The target was UPF0342 protein FD14_GL002476 from Lactobacillaceae.

Target sequence: MADILATAGELRDQLASSEEFTALKAAYDAMKADQTAYDLFKDFQTVQLDLQQKQMQGQQLSEDDMKHAQELANKVGETDLIKALMDHEKGVNDLLAKLNAEITKPIQDLYRN

Starting minibinder sequence: SFFWYYFYLIIIALRELRKRGFDDGDPEADKEVIDEVRKRAKDFSPDEVRKALSLARKLIDSFKKSS

Structure prediction before any mutation:
Amino acid sequence: MADILATAGELRDQLASSEEFTALKAAYDAMKADQTAYDLFKDFQTVQLDLQQKQMQGQQLSEDDMKHAQELANKVGETDLIKALMDHEKGVNDLLAKLNAEITKPIQDLYRN
Amino acid sequence: SFFWYYFYLIIIALRELRKRGFDDGDPEADKEVIDEVRKRAKDFSPDEVRKALSLARKLIDSFKKSS
Repeated sequence: MADILATAGELRDQLASSEEFTALKAAYDAMKADQTAYDLFKDFQTVQLDLQQKQMQGQQLSEDDMKHAQELANKVGETDLIKALMDHEKGVNDLLAKLNAEITKPIQDLYRN
Repeated sequence: SFFWYYFYLIIIALRELRKRGFDDGDPEADKEVIDEVRKRAKDFSPDEVRKALSLARKLIDSFKKSS
């Protein structure tokens, strides 16, 4: 049975072994091995989730919320291990954009004049 | 999807907007913010930075209501 999910599983496996994902994983592992960087990254994640939840729910953001997010972003910008992680995230996202463009070609072709 | 680099760009854009007094979409202010964000994140396209700026302005709207 040639089914789309089986083909997607092969693509998933190729992504997992790609240079882009391998670099992202290596950057993540290097950051996680540094306790200071990893603690900062976890704090940054927590702030992102809190702000995202407030925005989705229409809740007000306080001045303290904004100051805290900015303080963490400043520290992130000074932390090479986290910056490397973010650089490799962009690499994976660029790959995913290319894959999406290929997959959606039949839809694009359907609406082309 | 929401990658950490995108959240980082949003917060940096927010910082630059706060320094400039929370203007209401002045194109000159937008240009200055985009230029400053790209200095810190030079691998990102102008379109990525503009999207981050748009979301940062939505955060400012929430802040103005709370202040």

Nothing was measured in the laboratory: all structures and effects on binding are model predictions.

## Variant 1: F2K/F44Y/F63E

After F2K/F44Y/F63E, predicted binding fell sharply from that of the starting design, which remained the running best. Binder F44 had rested against target K90 and binder F63 against target M66, while binder F2 only grazed the target. The variant could not be placed reliably. A charge beside M66 may have been costly, but no mutation was isolated.

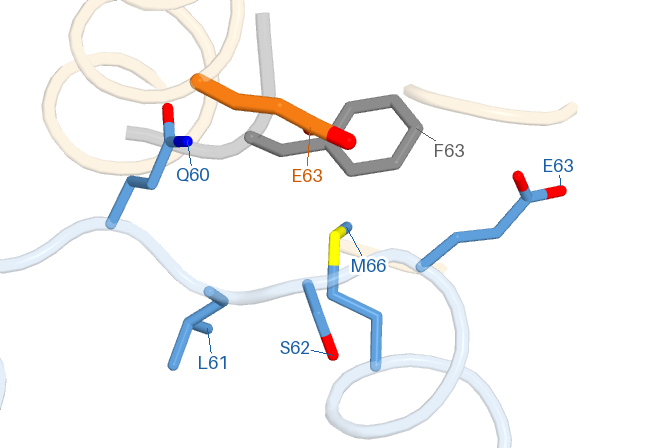
F63E near target L61, E63 and M66, with the old side chain in gray, the new one in orange and target residues in blue. In every panel, a dashed line is a polar contact in that particular model; only those that persist from model to model count as bonds in the text.

## Variant 2: W4S

W4S was a predicted upgrade to binding and became the running best. The tryptophan, early in binder helix 1, had contacted target F41, Q45, Q48 and E89. Serine kept the F41 contact and the backbone hydrogen bond to E89, and added another hydrogen bond to E89. A small polar residue apparently suited this partly polar site better than a bulky ring.

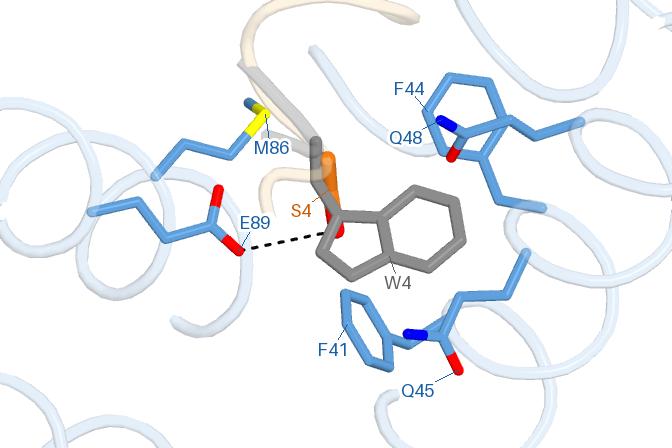
W4S with target F41, Q45, Q48 and E89.

## Variant 3: F7D/R18A/S62D/K65P

Of the running best and the F7D/R18A/S62D/K65P variant, the running best was by far the better predicted binder. Binder F7 had lain against target F44, V47, Q48 and L51, and binder R18 had formed a salt bridge with target E63. No dependable pose emerged. Aspartate on a largely hydrophobic patch was a plausible cause, although the lost salt bridge or a proline in binder helix 3 could have contributed.

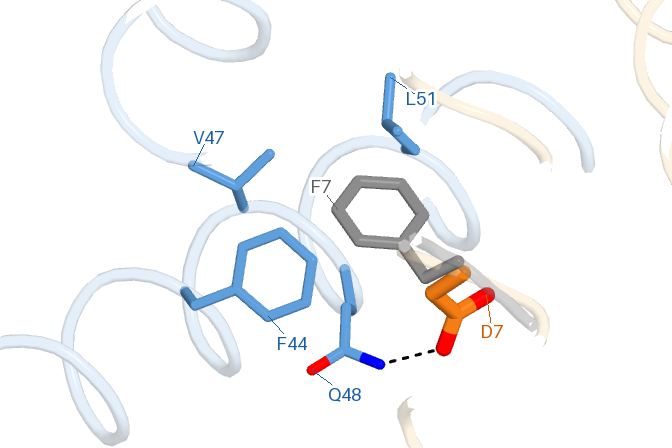
F7D with target F44, V47, Q48 and L51.

## Variant 4: Y8L

Y8L underperformed the running best in the model and was dropped. The tyrosine on binder helix 1 had spanned target F44, A73, V76, G77 and M86. Leucine lost V76 and G77, suggesting that hydrophobicity was not enough without the shape to reach across this pocket.

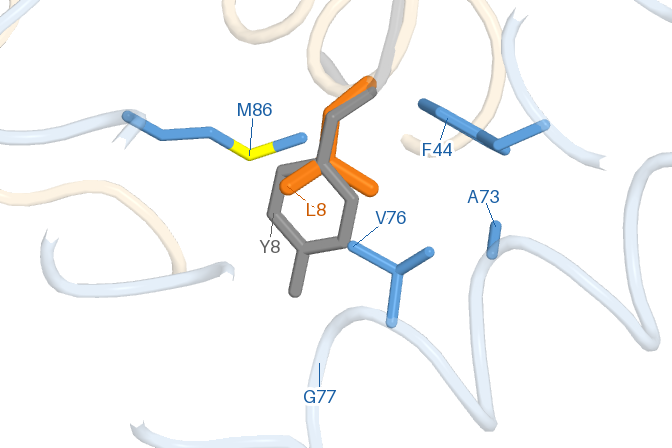
Y8L with target F44, A73, V76, G77 and M86.

## Variant 5: Y5E

Y5E yielded a binder predicted to grip the target far less firmly, and it was discarded. Binder Y5 had contacted target M86, E89, K90 and N93, with hydrogen bonds to E89 and N93. The variant's position on the target was uncertain. Glutamate removed the ring and brought a negative charge near E89, both probably unfavorable.

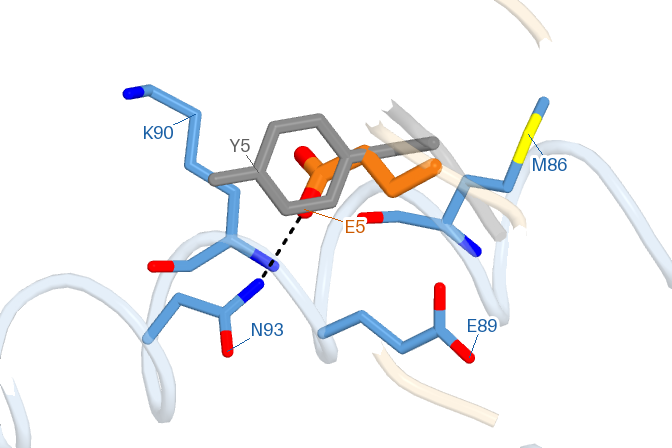
Y5E with target M86, E89, K90 and N93.

## Variant 6: S1R/Y8I/L14F/F63L

S1R/Y8I/L14F/F63L left the predicted association essentially unaltered, so the running best stood. Binder I8 lost target G77 but, unlike leucine, kept V76. Binder R1, F14 and L63 picked up target L49, Q70 and L61, respectively. These gains may have offset the loss of the tyrosine.

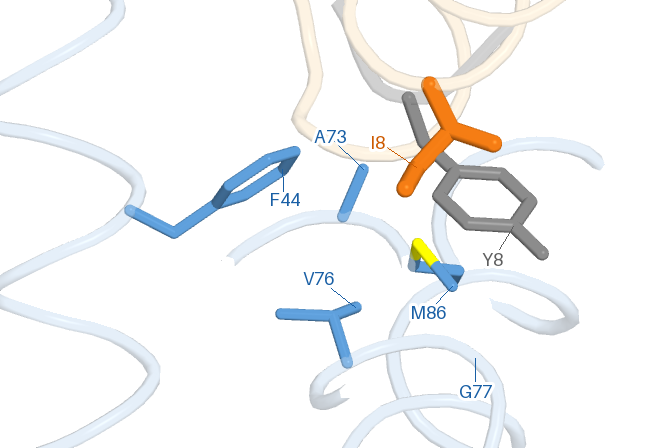
Y8I with target F44, A73, V76, G77 and M86.

## Variant 7: Y5D/R15N/L59S

Per the model, binding after Y5D/R15N/L59S moved steeply downward, and the variant was not kept. Binder R15 had hydrogen-bonded to target N74, and binder L59 had touched target Q55 and L61. No reliable complex was obtained. As with Y5E, an acid replaced the ring beside target E89, which might alone have sufficed.

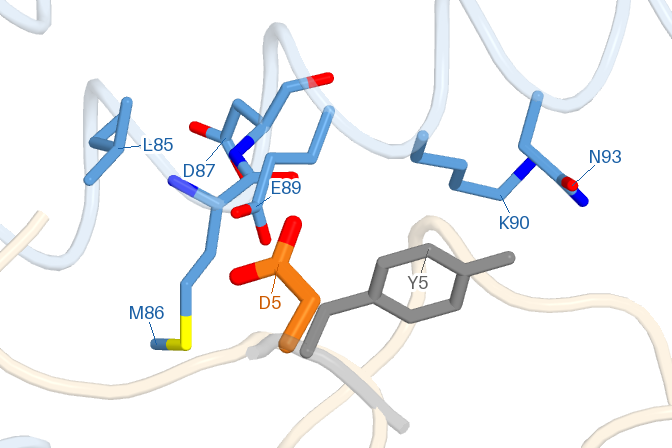
Y5D, laid onto the earlier design's pose, with target M86, E89, K90 and N93.

## Variant 8: F2M/Y5F/E48D

F2M/Y5F/E48D amounted to an upgrade in modelled binding and became the running best. Binder F5 kept the ring contacts and the backbone hydrogen bond to target E89, so the lost hydrogen bond to target N93 appeared dispensable. D48, on binder helix 3, formed a salt bridge with target K90, as E48 had in the starting design but not after W4S. Binder M2 made no lasting contact, and binder S4 lost its extra hydrogen bond. The gain could not be assigned to one mutation.

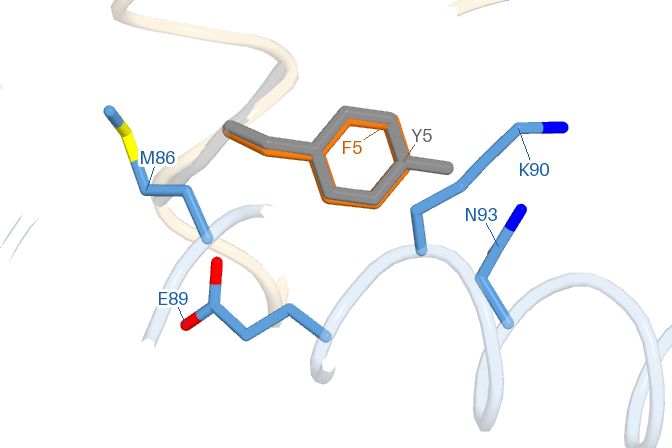
Y5F with target M86, E89, K90 and N93.

## Variant 9: L59Q/F63Y/K65R

Between L59Q/F63Y/K65R and the running best, the model favored the running best. Binder Q59 gained a hydrogen bond to target Q55, but binder Y63 left target S62, E63 and M66 and only brushed L61. Binder R65 lost a backbone hydrogen bond to target Q60. The new polar contact apparently did not repay these losses.

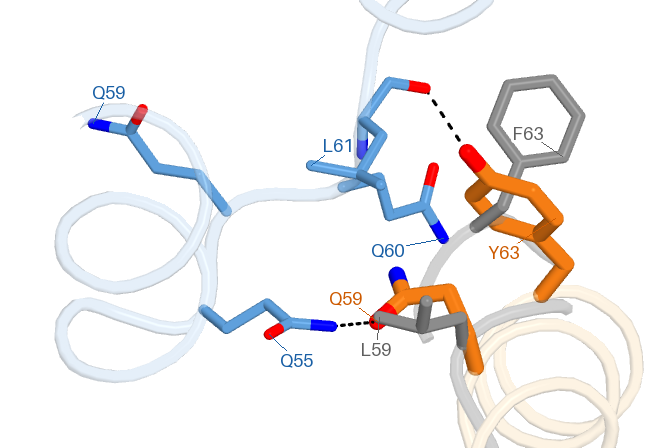
F63Y and L59Q, with the old binder laid onto the new pose, near target Q55, Q60 and L61.

## Variant 10: F7L/I11V/D48S

F7L/I11V/D48S performed far below the running best in the prediction and was set aside. It shrank binder F7 and its helix neighbor I11, which had lain against target A69, Q70 and A73, and removed the acid paired with target K90. The model found no convincing pose, perhaps because several anchors weakened together.

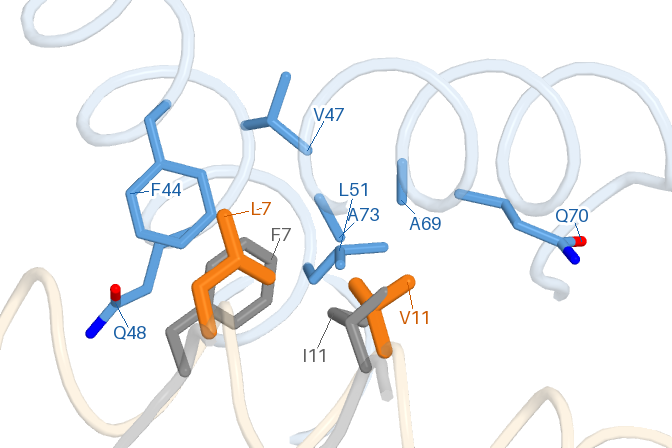
F7L and I11V with target F44, V47, L51, A69, Q70 and A73.

## Variant 11: F5Y/L14I/L59R

F5Y/L14I/L59R gave a much weaker predicted grip and was not carried forward. Its placement was unreliable. Tyrosine had already been accommodated at binder position 5, so suspicion fell on the altered shape at position 14, against target M66, or the charge at position 59, near target L61. The contacts did not settle the cause.

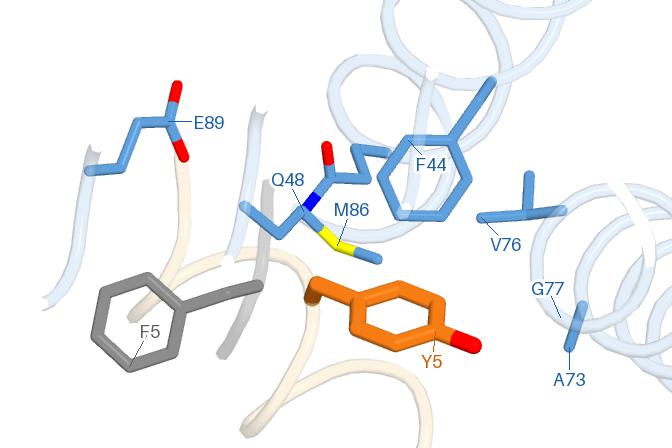
F5Y with target residues including M86 and E89.

## Variant 12: F7T/I11S/S62M

F7T/I11S/S62M greatly weakened the computed association, leaving the running best in place. Binder T7 lost target V47 and L51, binder S11 kept only target A69, and binder L14 lost target M66. Binder M62 reached target Q55 and G58. The small polar residues probably left too much of the hydrophobic surface along helix 1 uncovered.

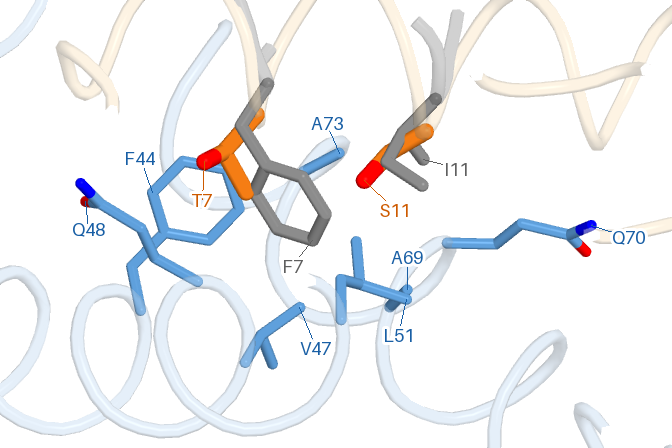
F7T and I11S with target F44, V47, L51, A69, Q70 and A73.

## Variant 13: F5L/L14F/F63Q

Modelled binding moved downward after F5L/L14F/F63Q, and the variant was dropped. Binder L5 lost side-chain contact with target E89 and N93, and the salt bridge from binder D48 to target K90 disappeared. Binder F14 added target Q70, and binder Q63 hydrogen-bonded to the backbone of target S62. The result was consistent with a preference for a ring at position 5, without isolating it.

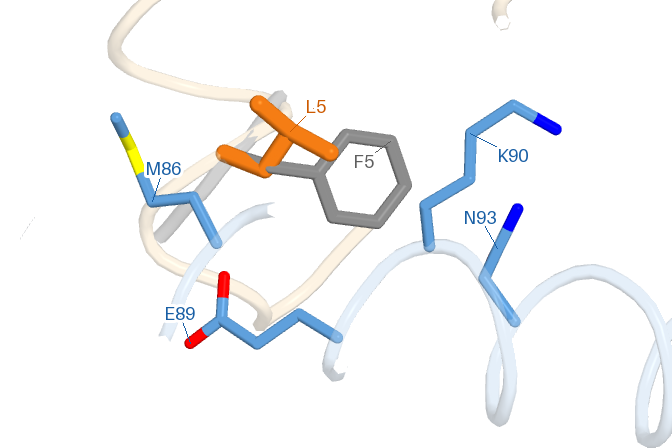
F5L with target M86, E89, K90 and N93.

## Variant 14: R15E/R18E/R40K/F63L

The model rated R15E/R18E/R40K/F63L an upgrade to binding, making it the running best. Binder E15 lost the hydrogen bond to target N74, and binder E18 traded the salt bridge with target E63 for a hydrogen bond to Q70. Binder L63 settled against target L61 and M66, while binder K40 had no persistent contact. Leucine plausibly suited those hydrophobic partners, but the contacts did not clearly explain the gain.

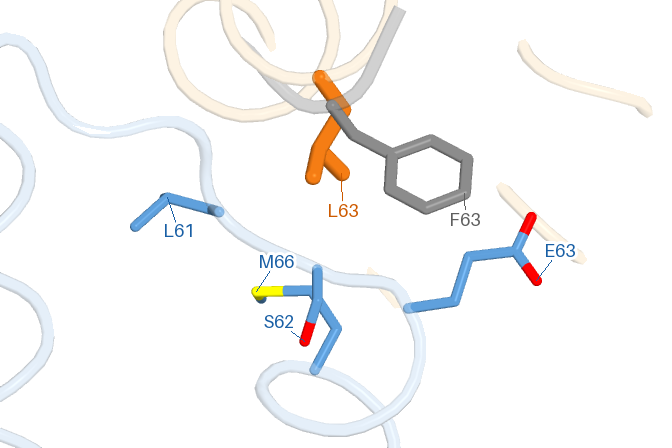
F63L with target L61, S62, E63 and M66.

## Variant 15: Y8M

Compared with the Y8M variant, the running best remained the better predicted binder. Methionine kept target F44 and M86 but lost A73, V76 and G77. Like leucine, the flexible chain seemed to cover too little of the pocket.

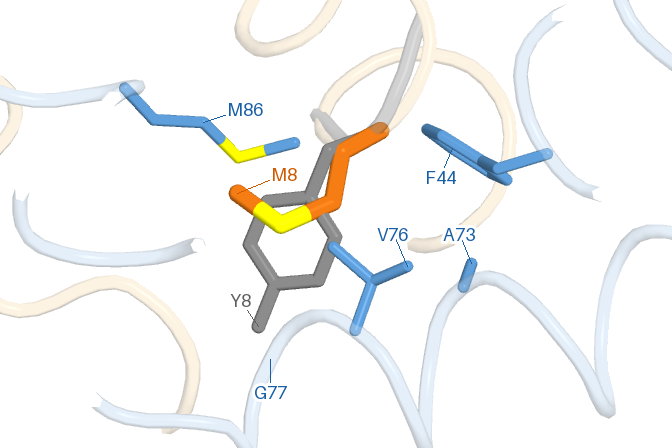
Y8M with target F44, A73, V76, G77 and M86.

## Variant 16: Y8F/I11E/L59F

Y8F/I11E/L59F badly underperformed the running best in the model and was discarded. No trustworthy pose was found. Phenylalanine preserved the ring at binder position 8, so a charge at position 11, facing target A69 and A73, was a likelier cause. The lost hydroxyl and the extra bulk near target Q55 could not be excluded.

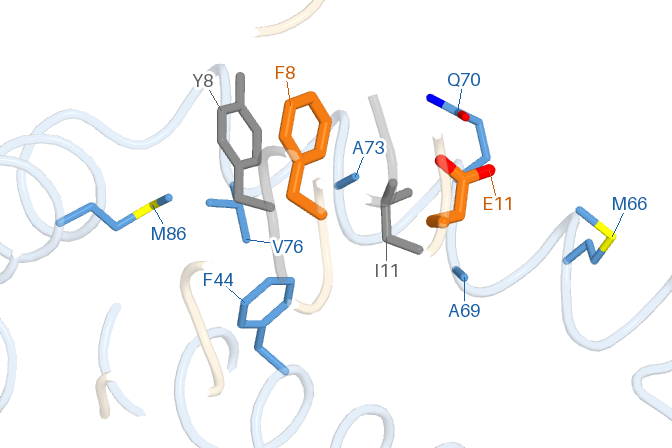
Y8F and I11E with target F44, A69, Q70, A73, V76 and M86.

## Variant 17: I12L/L14V/D43S

I12L/L14V/D43S yielded a binder expected to hold the target more firmly, and it became the running best. In a binder loop, D43 had sat near the like-charged target D87, and serine replaced that pairing with a hydrogen bond. Binder V14 kept target M66, which binder L59 now also reached, while binder L12 made no stable contact. Relief of repulsion was a reasonable explanation, though it was not tested alone.

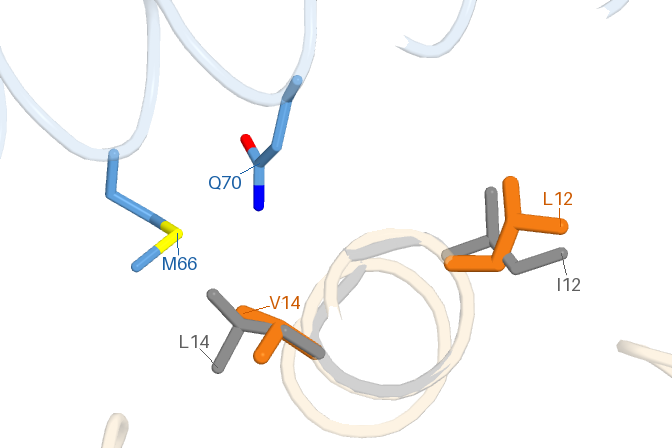
L14V and I12L with target M66 and Q70.

## Variant 18: D47E

D47E made no appreciable difference to the predicted association and was not adopted. Neither acid at this position on binder helix 3 engaged the target consistently, which probably explained the indifference.

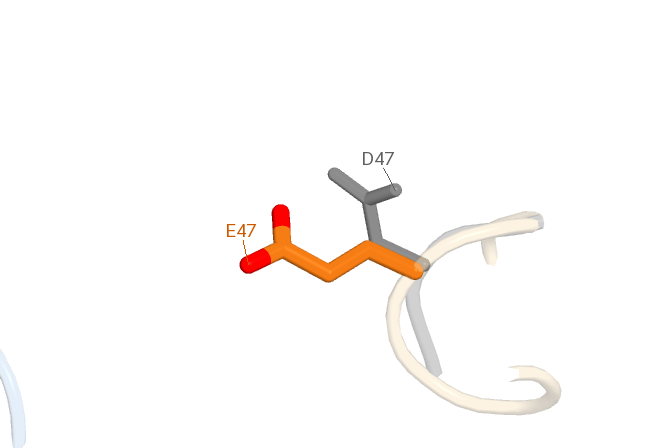
D47E, with no target residue close enough to be drawn.

## Variant 19: F7L/E15M/L59K

After F7L/E15M/L59K, computed binding moved downward, and the running best was retained. Binder L7 lost target V47 and L51, as threonine had, and binder K59 kept target L61 but lost Q55 and M66. Closer contact between binder M15 and target Q70 apparently did not compensate.

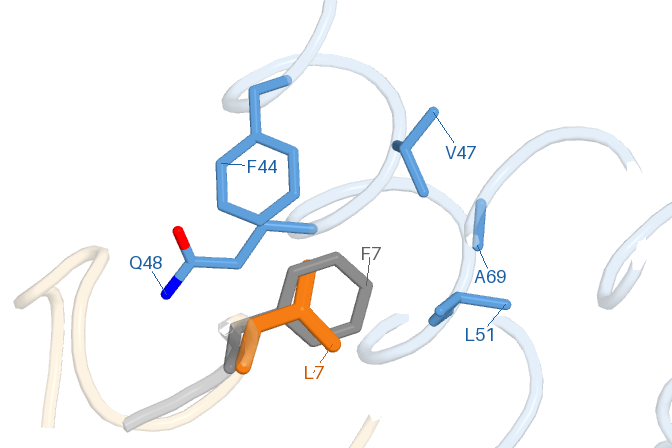
F7L with target F44, V47, Q48 and L51.

## Final design

The overall best was variant 17, which carried F2M/W4S/Y5F/I12L/L14V/R15E/R18E/R40K/D43S/E48D/F63L. It was predicted to bind far better than the starting design, with a confidently modelled interface.

Final sequence: SMFSFYFYLIILAVEELEKRGFDDGDPEADKEVIDEVRKKAKSFSPDDVRKALSLARKLIDSLKKSS

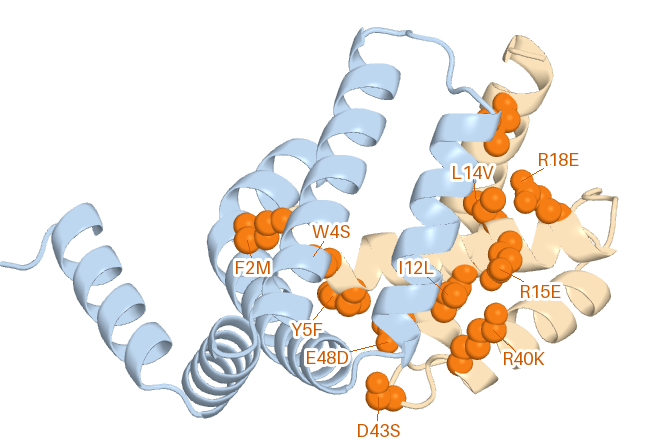
The final complex, with the target in pale blue, the binder in pale orange and side chains that differ from the start as orange spheres.

The predictions favored a hydrophobic face on binder helix 1. Position 5 did best with a ring against target M86, E89, K90 and N93. Position 7 favored phenylalanine reaching target V47 and L51, position 8 tyrosine spanning target F44, A73, V76, G77 and M86, and position 11 isoleucine against target A69 and A73. The evidence for positions 7 and 11 came only from combined mutations. Binder F3 and F44, retained from the start, added contacts around target L96 and K90, respectively.

Around this face, serine was preferred to tryptophan at binder position 4. The best combinations placed binder V14, L59 and L63 against target M66, binder S43 beside target D87, binder D48 against target K90, and binder E18 beside target Q70.

The predictions argued against acids at binder positions 5, 7 and 11, smaller side chains at 7 and 11, and leucine or methionine at 8. Polar or charged replacements at binder positions 59 and 63 appeared only in variants with weaker predicted binding, though always alongside other mutations.